# Side-chain replacements in an antibody Fv modelled against a DUF952 protein

Target, a DUF952 domain-containing protein from Cyanophyceae: MALIFHIAERSQWQAAEADGVYQHPSLQTEGFIHCSTAEQVVWVANSFFRGQQGLVLLGIDSEQLGETLRYDEVEGVGAFPHVYGPIACDAVVQVLQFEPDADGTFALPSEVLSFEF

Starting Fv, heavy-chain and light-chain variable domains: VH: DVQLQESGPSLVKPSQTLSLTCSVTGDSIRYQIWSWIRKFPGNRLEYMGYVFNKDSTYYNPSLKSRISITRDTSKNQYYLDLNSVTTEDTATYYCANQEGQYWGQGTLVTVSA VL: DIVLTQSPATLSVTPGNSVSLSCRASQSVRENLHWYQQKSHESPRLLIKYADILHSGIPSRFSGSGSGTDFTLSINSVETEDFGMYFCQQDFKSPLTFGGGTKLEIK

Predicted complex (target, then binder):
């Protein structure tokens, strides 16, 4: 099982659970949902989410996404998984608390480390 | 109380492979991303690369054809291999975690005939 | 490559005075700019992460500011233990790069 990750607002995830599908505003504005590989998570969190509360880290089974999953090159940063459509909640296999440390920075949850083999 | 220690040869001949080991104590290397950085004569620092796991590495493009960074979680060590060295690879080599919180004390490697 | 230009190259200061060190990036690194200190015969020491976050255990006389391309490390009331090299480092884009350094020395 190859996991990719998405940083979500807890309230948005909770609403998605009721609907059975997760949709992010980026689907309308950019055409895809931004995701990360395990080694990209902390860089994304600390580059773009520092100090933000009320987040969860969604672990997504990339094998359930089919052709909606693409790895797009982001100039100078690397290839990132982008999901060109809503994500079925059944594809989300982990929902982890994802809160910053006291200084506003994030660390990778230990649960993610257990899947890096 | 995480501690890092570099080990390996202090003298390497041109065209050979420079191989260094970083031994980590106080935590498992599984929990972080581990880097190699070098400092040339004249105080210029270069970020060489890092390793997360066997399928996830970053290598400085200037070194990409020559560099390999690997780890062995059973020994709690990670490694630098730099192929085809020249005298321009003479530097002090540091191991560190990616976030720069923990550093080894550094090891000077001289490349000379 | 993102070039980080540090100025001045050398800064002479009397202990007790305050100083500012500059780091300018050739293109935006947002807030992904970190500051290190390196004293003679020691390893680099992280001072400031993400432009303005003081690393744990670093004295509060150190502070950082800036975003995008222009960054400043400030040292309020320099102490004798502060002399040495200071480097900025960016991790926003590959290759990850360091600045050329500023040497802080006693006047």
């Amino acid at each position: 099982m190859a996991l990719i990750f998405h940083i979500a607002e807890r309230s948005q995830w909770q609403a998605a659970e009721a609907d059975g599908v997760y949709q992010h505003p980026s689907l309308q504005t950019e055409g895809f949902i931004h995701c990360s590989t395990a080694e990209q998570v902390v860089w994304v969190a600390n580059s773009f989410f520092r100090g933000q509360q009320g987040l969860v880290l969604l672990g997504i089974d990339s094998e359930q996404l089919g052709e909606t999953l693409r790895y797009d090159e982001v100039e100078g940063v690397g290839a990132f998984p982008h999901v060109y459509g809503p994500i079925a909640c059944d594809a989300v296999v982990q929902v982890l608390q994802f809160e910053p440390d006291a200084d506003g920075t994030f660390a990778l949850p230990s649960e993610v480390l257990s899947f890096e083999f | 109380d995480v501690q890092l220690q570099e080990s390996g040869p202090s003298l390497v001949k041109p065209s050979q492979t420079l191989s260094l080991t970083c031994s980590v104590t106080g935590d498992s290397i599984r929990y972080q991303i581990w880097s190699w950085i070098r400092k040339f004569p004249g105080n210029r620092l270069e970020y060489m690369g890092y390793v997360f796991n066997k399928d996830s590495t970053y290598y400085n493009p200037s070194l990409k054809s020559r560099i390999s960074i690997t780890r062995d979680t059973s020994k709690n060590q990670y490694y630098l291999d730099l192929n085809s060295v020249t005298t321009e690879d003479t530097a002090t080599y540091y191991c560190a975690n990616q976030e720069g919180q923990y550093w080894g004390q550094g090891t000077l490697v001289t490349v000379s005939a | 490559d993102i070039v980080l230009t540090q100025s001045p190259a050398t800064l002479s200061v009397t202990p007790g005075n305050s100083v500012s060190l500059s780091c300018r990036a050739s293109q935006s690194v947002r807030e992904n700019l970190h500051w290190y200190q390196q004293k003679s015969h020691e390893s680099p020491r992280l001072l400031i992460k993400y432009a303005d976050i003081l690393h744990s255990g670093i004295p509060s006389r150190f502070s950082g500011s800036g975003s995008g391309t222009d960054f400043t490390l400030s040292i309020n009331s320099v102490e004798t233990e502060d002399f040495g090299m200071y480097f900025c480092q960016q991790d926003f884009k590959s290759p990850l790069t360091f600045g050329g350094g500023t040497k802080l020395e006693i006047k």

The light chain faced helical target residues W43, N46, S47 and F48 and loop residues R50, G76, D103 and T105. The heavy chain met target A38, E39 and L113. Numbering runs sequentially along each chain, not by an antibody scheme.

All structures and binding effects here were computed, not measured, and may be mistaken. Each variant was built on and compared with the best design so far, called the template.

## The central helix and the G76 loop

The first variant combined light-chain R30A and F92Y. R30 had rested against target F48, and F92 against W43 and F48. The models suggested that the pair may render the Fv less potent at binding. A30 made no lasting contact, and Y92 only grazed W43, G76 and V77. Reduced cover of the two target aromatics was a plausible cause, though neither replacement could be singled out.

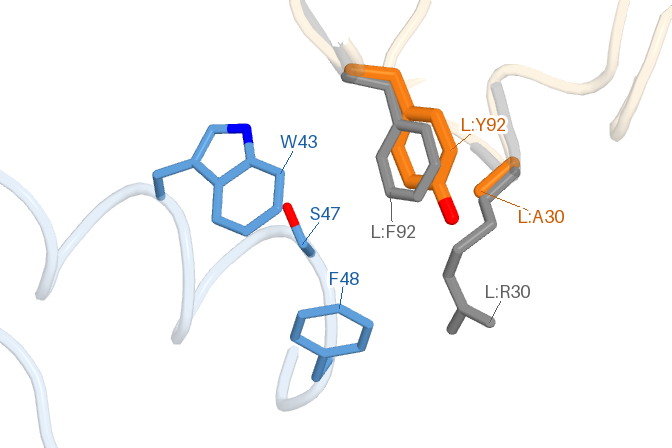
Light-chain R30A and F92Y near target W43, S47 and F48, with old side chains in gray, new ones in orange and target residues in blue. These views use one predicted model apiece and draw its polar contacts as dashes; some don't hold up in repeat predictions, and the text doesn't count them.

Heavy-chain F52N was paired with light-chain S94Q. F52 had lain against target A38, E39 and L113, while S94 had shared a backbone-to-backbone hydrogen bond with G76. Predicted affinity went down sharply. The variant could not be placed reliably on the target, so its contacts were unknown. Exchanging a broad ring for a small amide may have removed important packing.

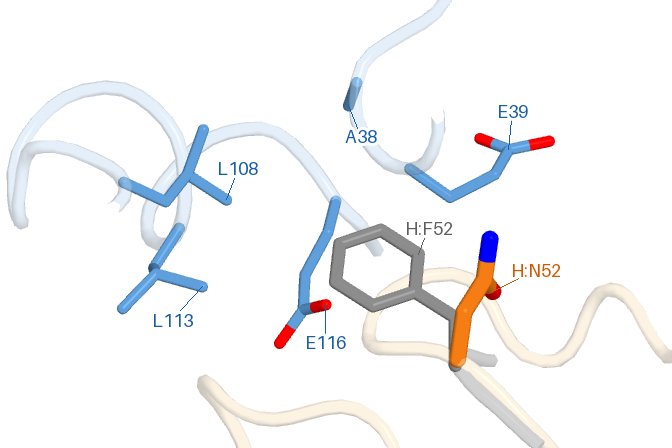
Heavy-chain F52N, laid onto the template's pose, near target A38, E39 and L113.

Heavy-chain Y31R and light-chain S94R replaced a tyrosine touching target L113 and the serine bonded to G76. The computed verdict was an improved binder, and this variant became the template. R31 only brushed S110, while R94 kept the backbone bond and also reached V77. Heavy-chain Y50 gained packing and a hydrogen bond with target E39, where heavy-chain S56 lost packing, and light-chain K93 bonded to the E75 backbone. Added positive charge may have suited this acidic surface, but the two arginines' contributions were not separated.

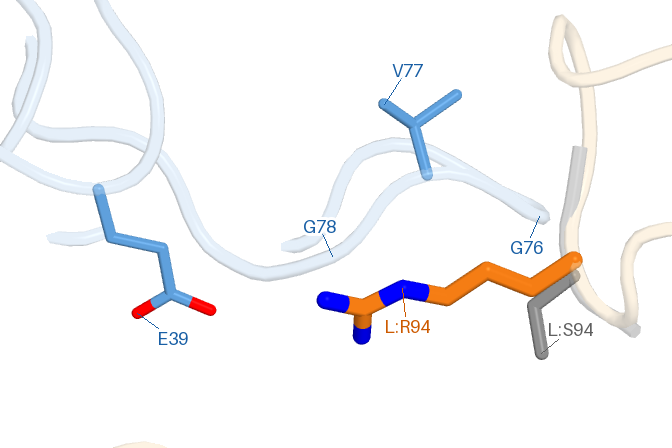
Light-chain S94R near target G76, V77 and G78.

Heavy-chain E99D accompanied light-chain F92Y. E99 had grazed target V42 and N46, and F92 had covered W43 and F48. Versus the template, the variant was predicted to be about as good a binder. D99 had no persistent contact, and Y92 lay against W43 alone. Tyrosine thus appeared tolerable at 92, which cast suspicion on R30A in the first variant, although the template had since changed.

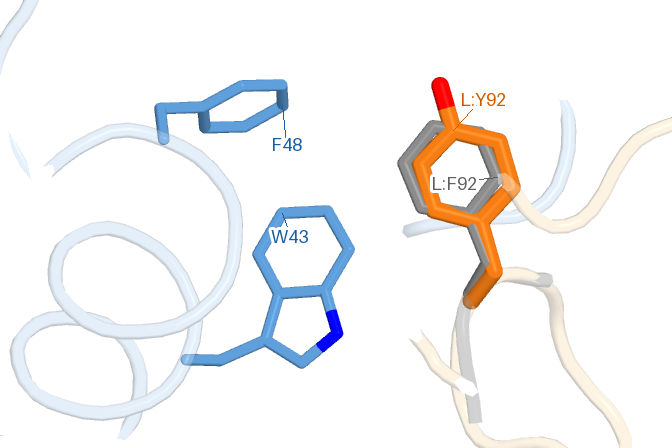
Light-chain F92Y beside target W43 and F48.

Heavy-chain F52D was combined with light-chain D91N. F52 had contacted target A38 and E39, and D91 had made a backbone hydrogen bond to W43. The predicted binding call was a large loss, and the template stood. N91 kept its bond, but D52 set a negative charge beside E39. The hydrogen bonds from heavy-chain Y50 and S56 to E39 disappeared, as did that from light-chain K93 to E75. Charge repulsion and the missing ring were the likeliest explanations.

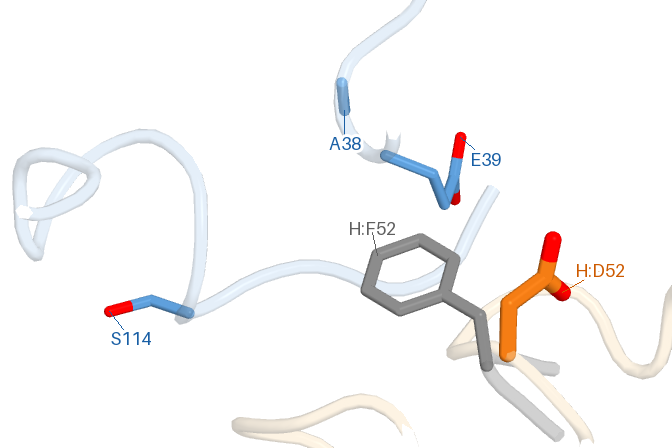
Heavy-chain F52D beside target A38, E39 and S114.

## The R50 and D103 edge

Light-chain I53V and L54R altered CDR-L2, where I53 had leaned on target D103 and L54 had no regular partner. Against the template, predicted binding was roughly equivalent. V53 still touched D103, and R54 stayed out of contact. A smaller branched side chain seemed sufficient at 53, and the added charge found nothing to pair with.

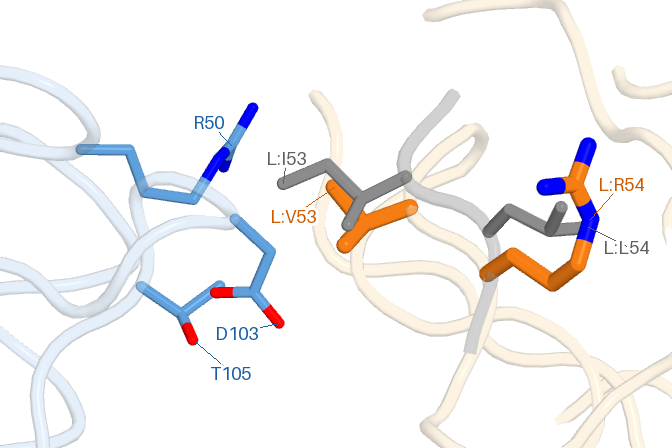
Light-chain I53V and L54R near target R50, D103 and T105.

Light-chain E31D came with I53H. E31 had lain along target R50 and formed a salt bridge with it, while I53 had touched D103. The pair was predicted to render the Fv far less potent at binding. The shorter D31 retained the salt bridge without the packing, and H53 only skimmed R50 and D103. Poorer fit at either position could have been responsible; keeping the charge pair was apparently not enough.

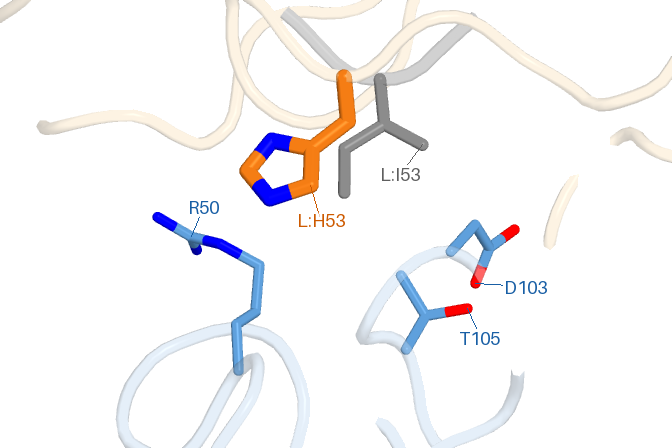
Light-chain I53H near target R50, D103 and T105.

## The E39 patch and W43

Heavy-chain F52Y and E99D replaced the ring against target A38 and E39 and the glutamate skirting V42 and N46. Predicted affinity stayed about the same, and neither replacement was retained. Y52 preserved both contacts and added S114, with a hydrogen bond involving backbone atoms, while D99 again had no stable partner. The ring seemed to supply what mattered, with no evident benefit from the extra bond.

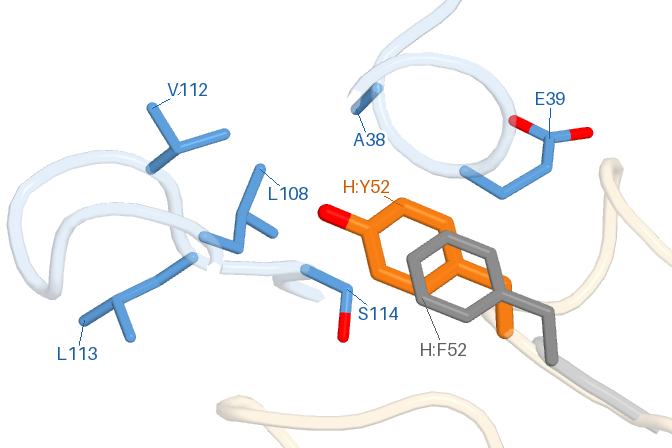
Heavy-chain F52Y near target A38, E39 and S114.

Heavy-chain F52Y was then joined to light-chain D91F, changing the residue against target A38 and E39 and the one backbone-bonded to W43. The modelled verdict was an impaired binder. Y52 and F91 kept those contacts; light-chain Y50 gained a hydrogen bond to N46, and light-chain K93 lost its bond to E75. Since F52Y had just been tolerated, the bulky, uncharged F91 was the likelier cause, though its contacts did not show why.

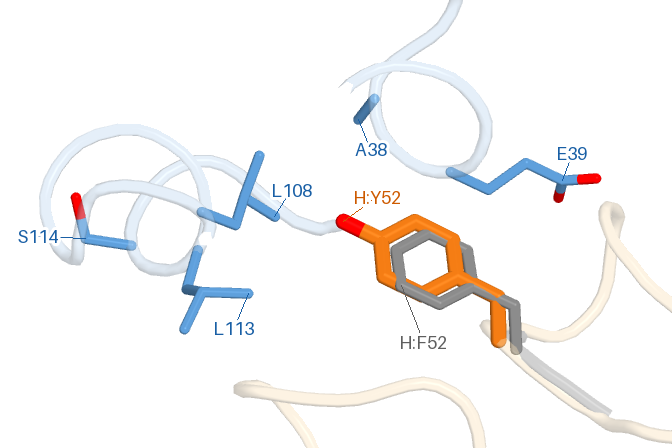
Heavy-chain F52Y beside target A38, E39 and L113.

Heavy-chain F52V and light-chain D91P changed the same partners of target A38, E39 and W43. Versus the template, this variant was predicted to be much the weaker binder. V52 reached only E39, and P91 scarcely met W43. Heavy-chain Y50 and light-chain K93 lost their bonds to E39 and E75, despite gains elsewhere at N46, T105 and S110. Valine was probably too small to stand in for the ring, and proline may have constrained CDR-L3 unfavorably.

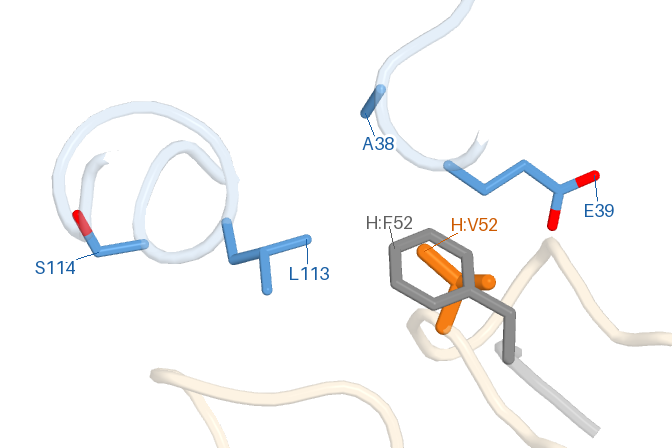
Heavy-chain F52V near target A38, E39 and L113.

## The light-chain loops from W43 to R50

Light-chain E31G and N32F replaced the salt-bridge partner of target R50 and an asparagine hydrogen-bonded to S47. The computed binding call was a large loss. G31 made no sustained contact, and F32 pressed against W43 and S47 without that bond. In the same chain, R30 left F48, the backbone bond to W43 moved from D91 to F92, Y50 bonded to N46, and K93 released E75. A ring in place of a small polar group, beside a flexible glycine, may have unsettled both loops.

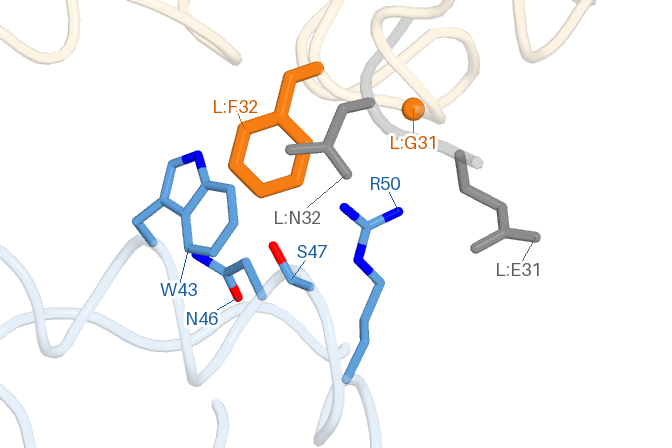
Light-chain E31G and N32F near target W43, S47 and R50.

Light-chain E31M was paired with F92W, at the residues engaging target R50 and the W43–F48 pair, respectively. Against the template, predicted binding was about equivalent. W92 covered both aromatics, while M31 only brushed R50. That arginine instead formed a salt bridge with light-chain D52, lay against I53, and exchanged packing with Y50 for a backbone hydrogen bond. The E31 salt bridge thus seemed dispensable here, perhaps because R50 found another acid.

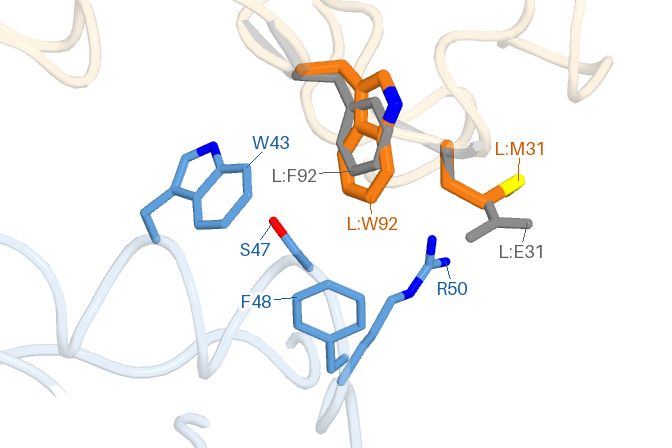
Light-chain E31M and F92W near target W43, F48 and R50.

Light-chain D91P and F92Y replaced the residue backbone-bonded to target W43 and the ring covering W43 and F48. In the models, they appeared to render the Fv less potent at binding. Both new residues made backbone bonds to W43, but Y92 did not reach F48. Light-chain Y50 again bonded to N46, and K93 lost E75. Earlier tolerance of F92Y pointed toward the proline, perhaps through altered loop shape.

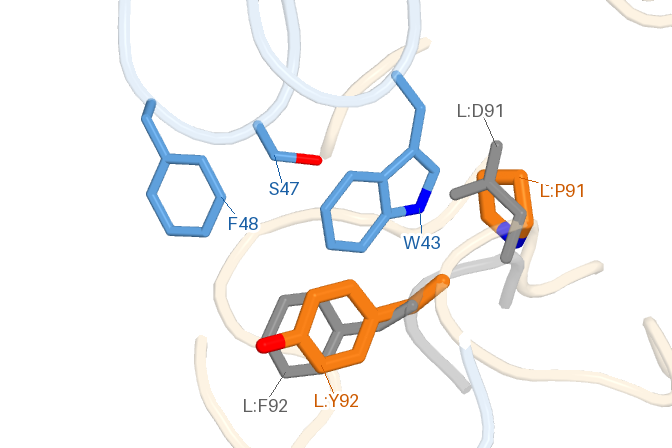
Light-chain D91P and F92Y near target W43, S47 and F48.

Light-chain Y50Q accompanied R94K. Y50 had spanned target N46, R50 and T105, while R94 had bonded to G76 and touched V77. Predicted affinity went down steeply. Q50 made only a backbone hydrogen bond to R50, which switched from light-chain E31 to D52 and met I53. K94 kept G76 but not V77, and the K93 bond to E75 vanished. Losing the broad tyrosine surface was a likely cause, although R94K may have contributed.

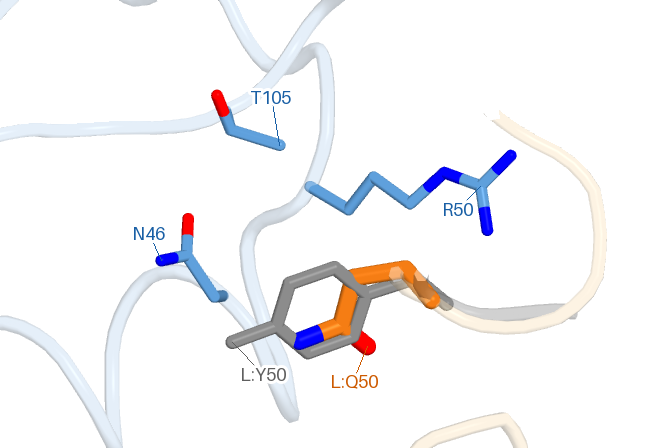
Light-chain Y50Q near target N46, R50 and T105.

## The target's C-terminal segment and the G76 loop

Heavy-chain N53S and E99P replaced residues in marginal contact, N53 with target E116 and E99 with V42 and N46. The predicted verdict was an improved binder, and the variant became the template. S53 settled against E116, P99 had no consistent contact, and heavy-chain R31 now lay against L108 and S110. The smaller serine may have allowed a closer approach, while proline may have stiffened CDR-H3 or helped by removing a negative charge. Neither was tested alone.

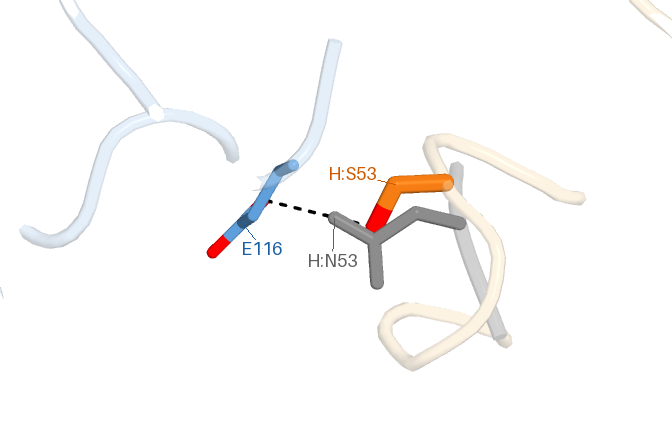
Heavy-chain N53S beside target E116.

Light-chain K93Q and R94Y changed two basic residues at target G76, one touching it and the other bonded to its backbone. Versus the new template, the variant was predicted to be the weaker binder. Both contacts survived, although heavy-chain R31 lost L108. The local contacts did not explain the result; removing two positive charges near target E75 might have.

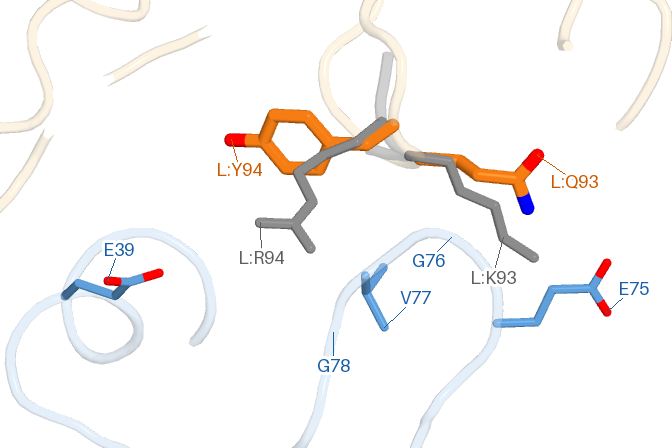
Light-chain K93Q and R94Y near target E75, G76 and V77.

## What the predictions favored

The best design carried heavy-chain Y31R, N53S and E99P with light-chain S94R. It was predicted to bind far better than the starting Fv, with a confidently modelled interface.

Final Fv: VH: DVQLQESGPSLVKPSQTLSLTCSVTGDSIRRQIWSWIRKFPGNRLEYMGYVFSKDSTYYNPSLKSRISITRDTSKNQYYLDLNSVTTEDTATYYCANQPGQYWGQGTLVTVSA VL: DIVLTQSPATLSVTPGNSVSLSCRASQSVRENLHWYQQKSHESPRLLIKYADILHSGIPSRFSGSGSGTDFTLSINSVETEDFGMYFCQQDFKRPLTFGGGTKLEIK

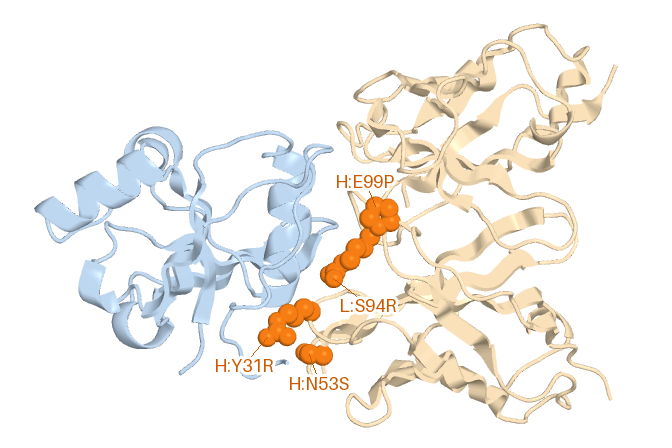
The whole final complex, with the target pale blue, the Fv pale orange and side chains differing from the start as orange spheres.

On the heavy chain, the predictions favored an aromatic ring at 52, phenylalanine or tyrosine, against target A38 and E39, with Y50 and S56 hydrogen-bonding to E39. The best design also engaged the target's C-terminal segment: R31 met L108, S110 and F117, R30 touched F117, the small S53 met E116, and R71 bonded to the E116 backbone.

On the light chain, they favored an aromatic at 92 against W43, aspartate at 91, R30 against F48, N32 bonded to S47, and Y50 across N46, R50 and T105. Target R50 was paired with an acid, supplied by E31 or D52, while D103 met K49 and a branched aliphatic residue at 53. Beside G76, lysine at 93 and arginine at 94 were preferred.

Because replacements came in pairs, these preferences remained inferences. The predictions argued against small or acidic residues at heavy-chain 52 and, on the light chain, against removing the Y50 ring, placing bulk at 32, replacing D91, or stripping positive charge from CDR-L3.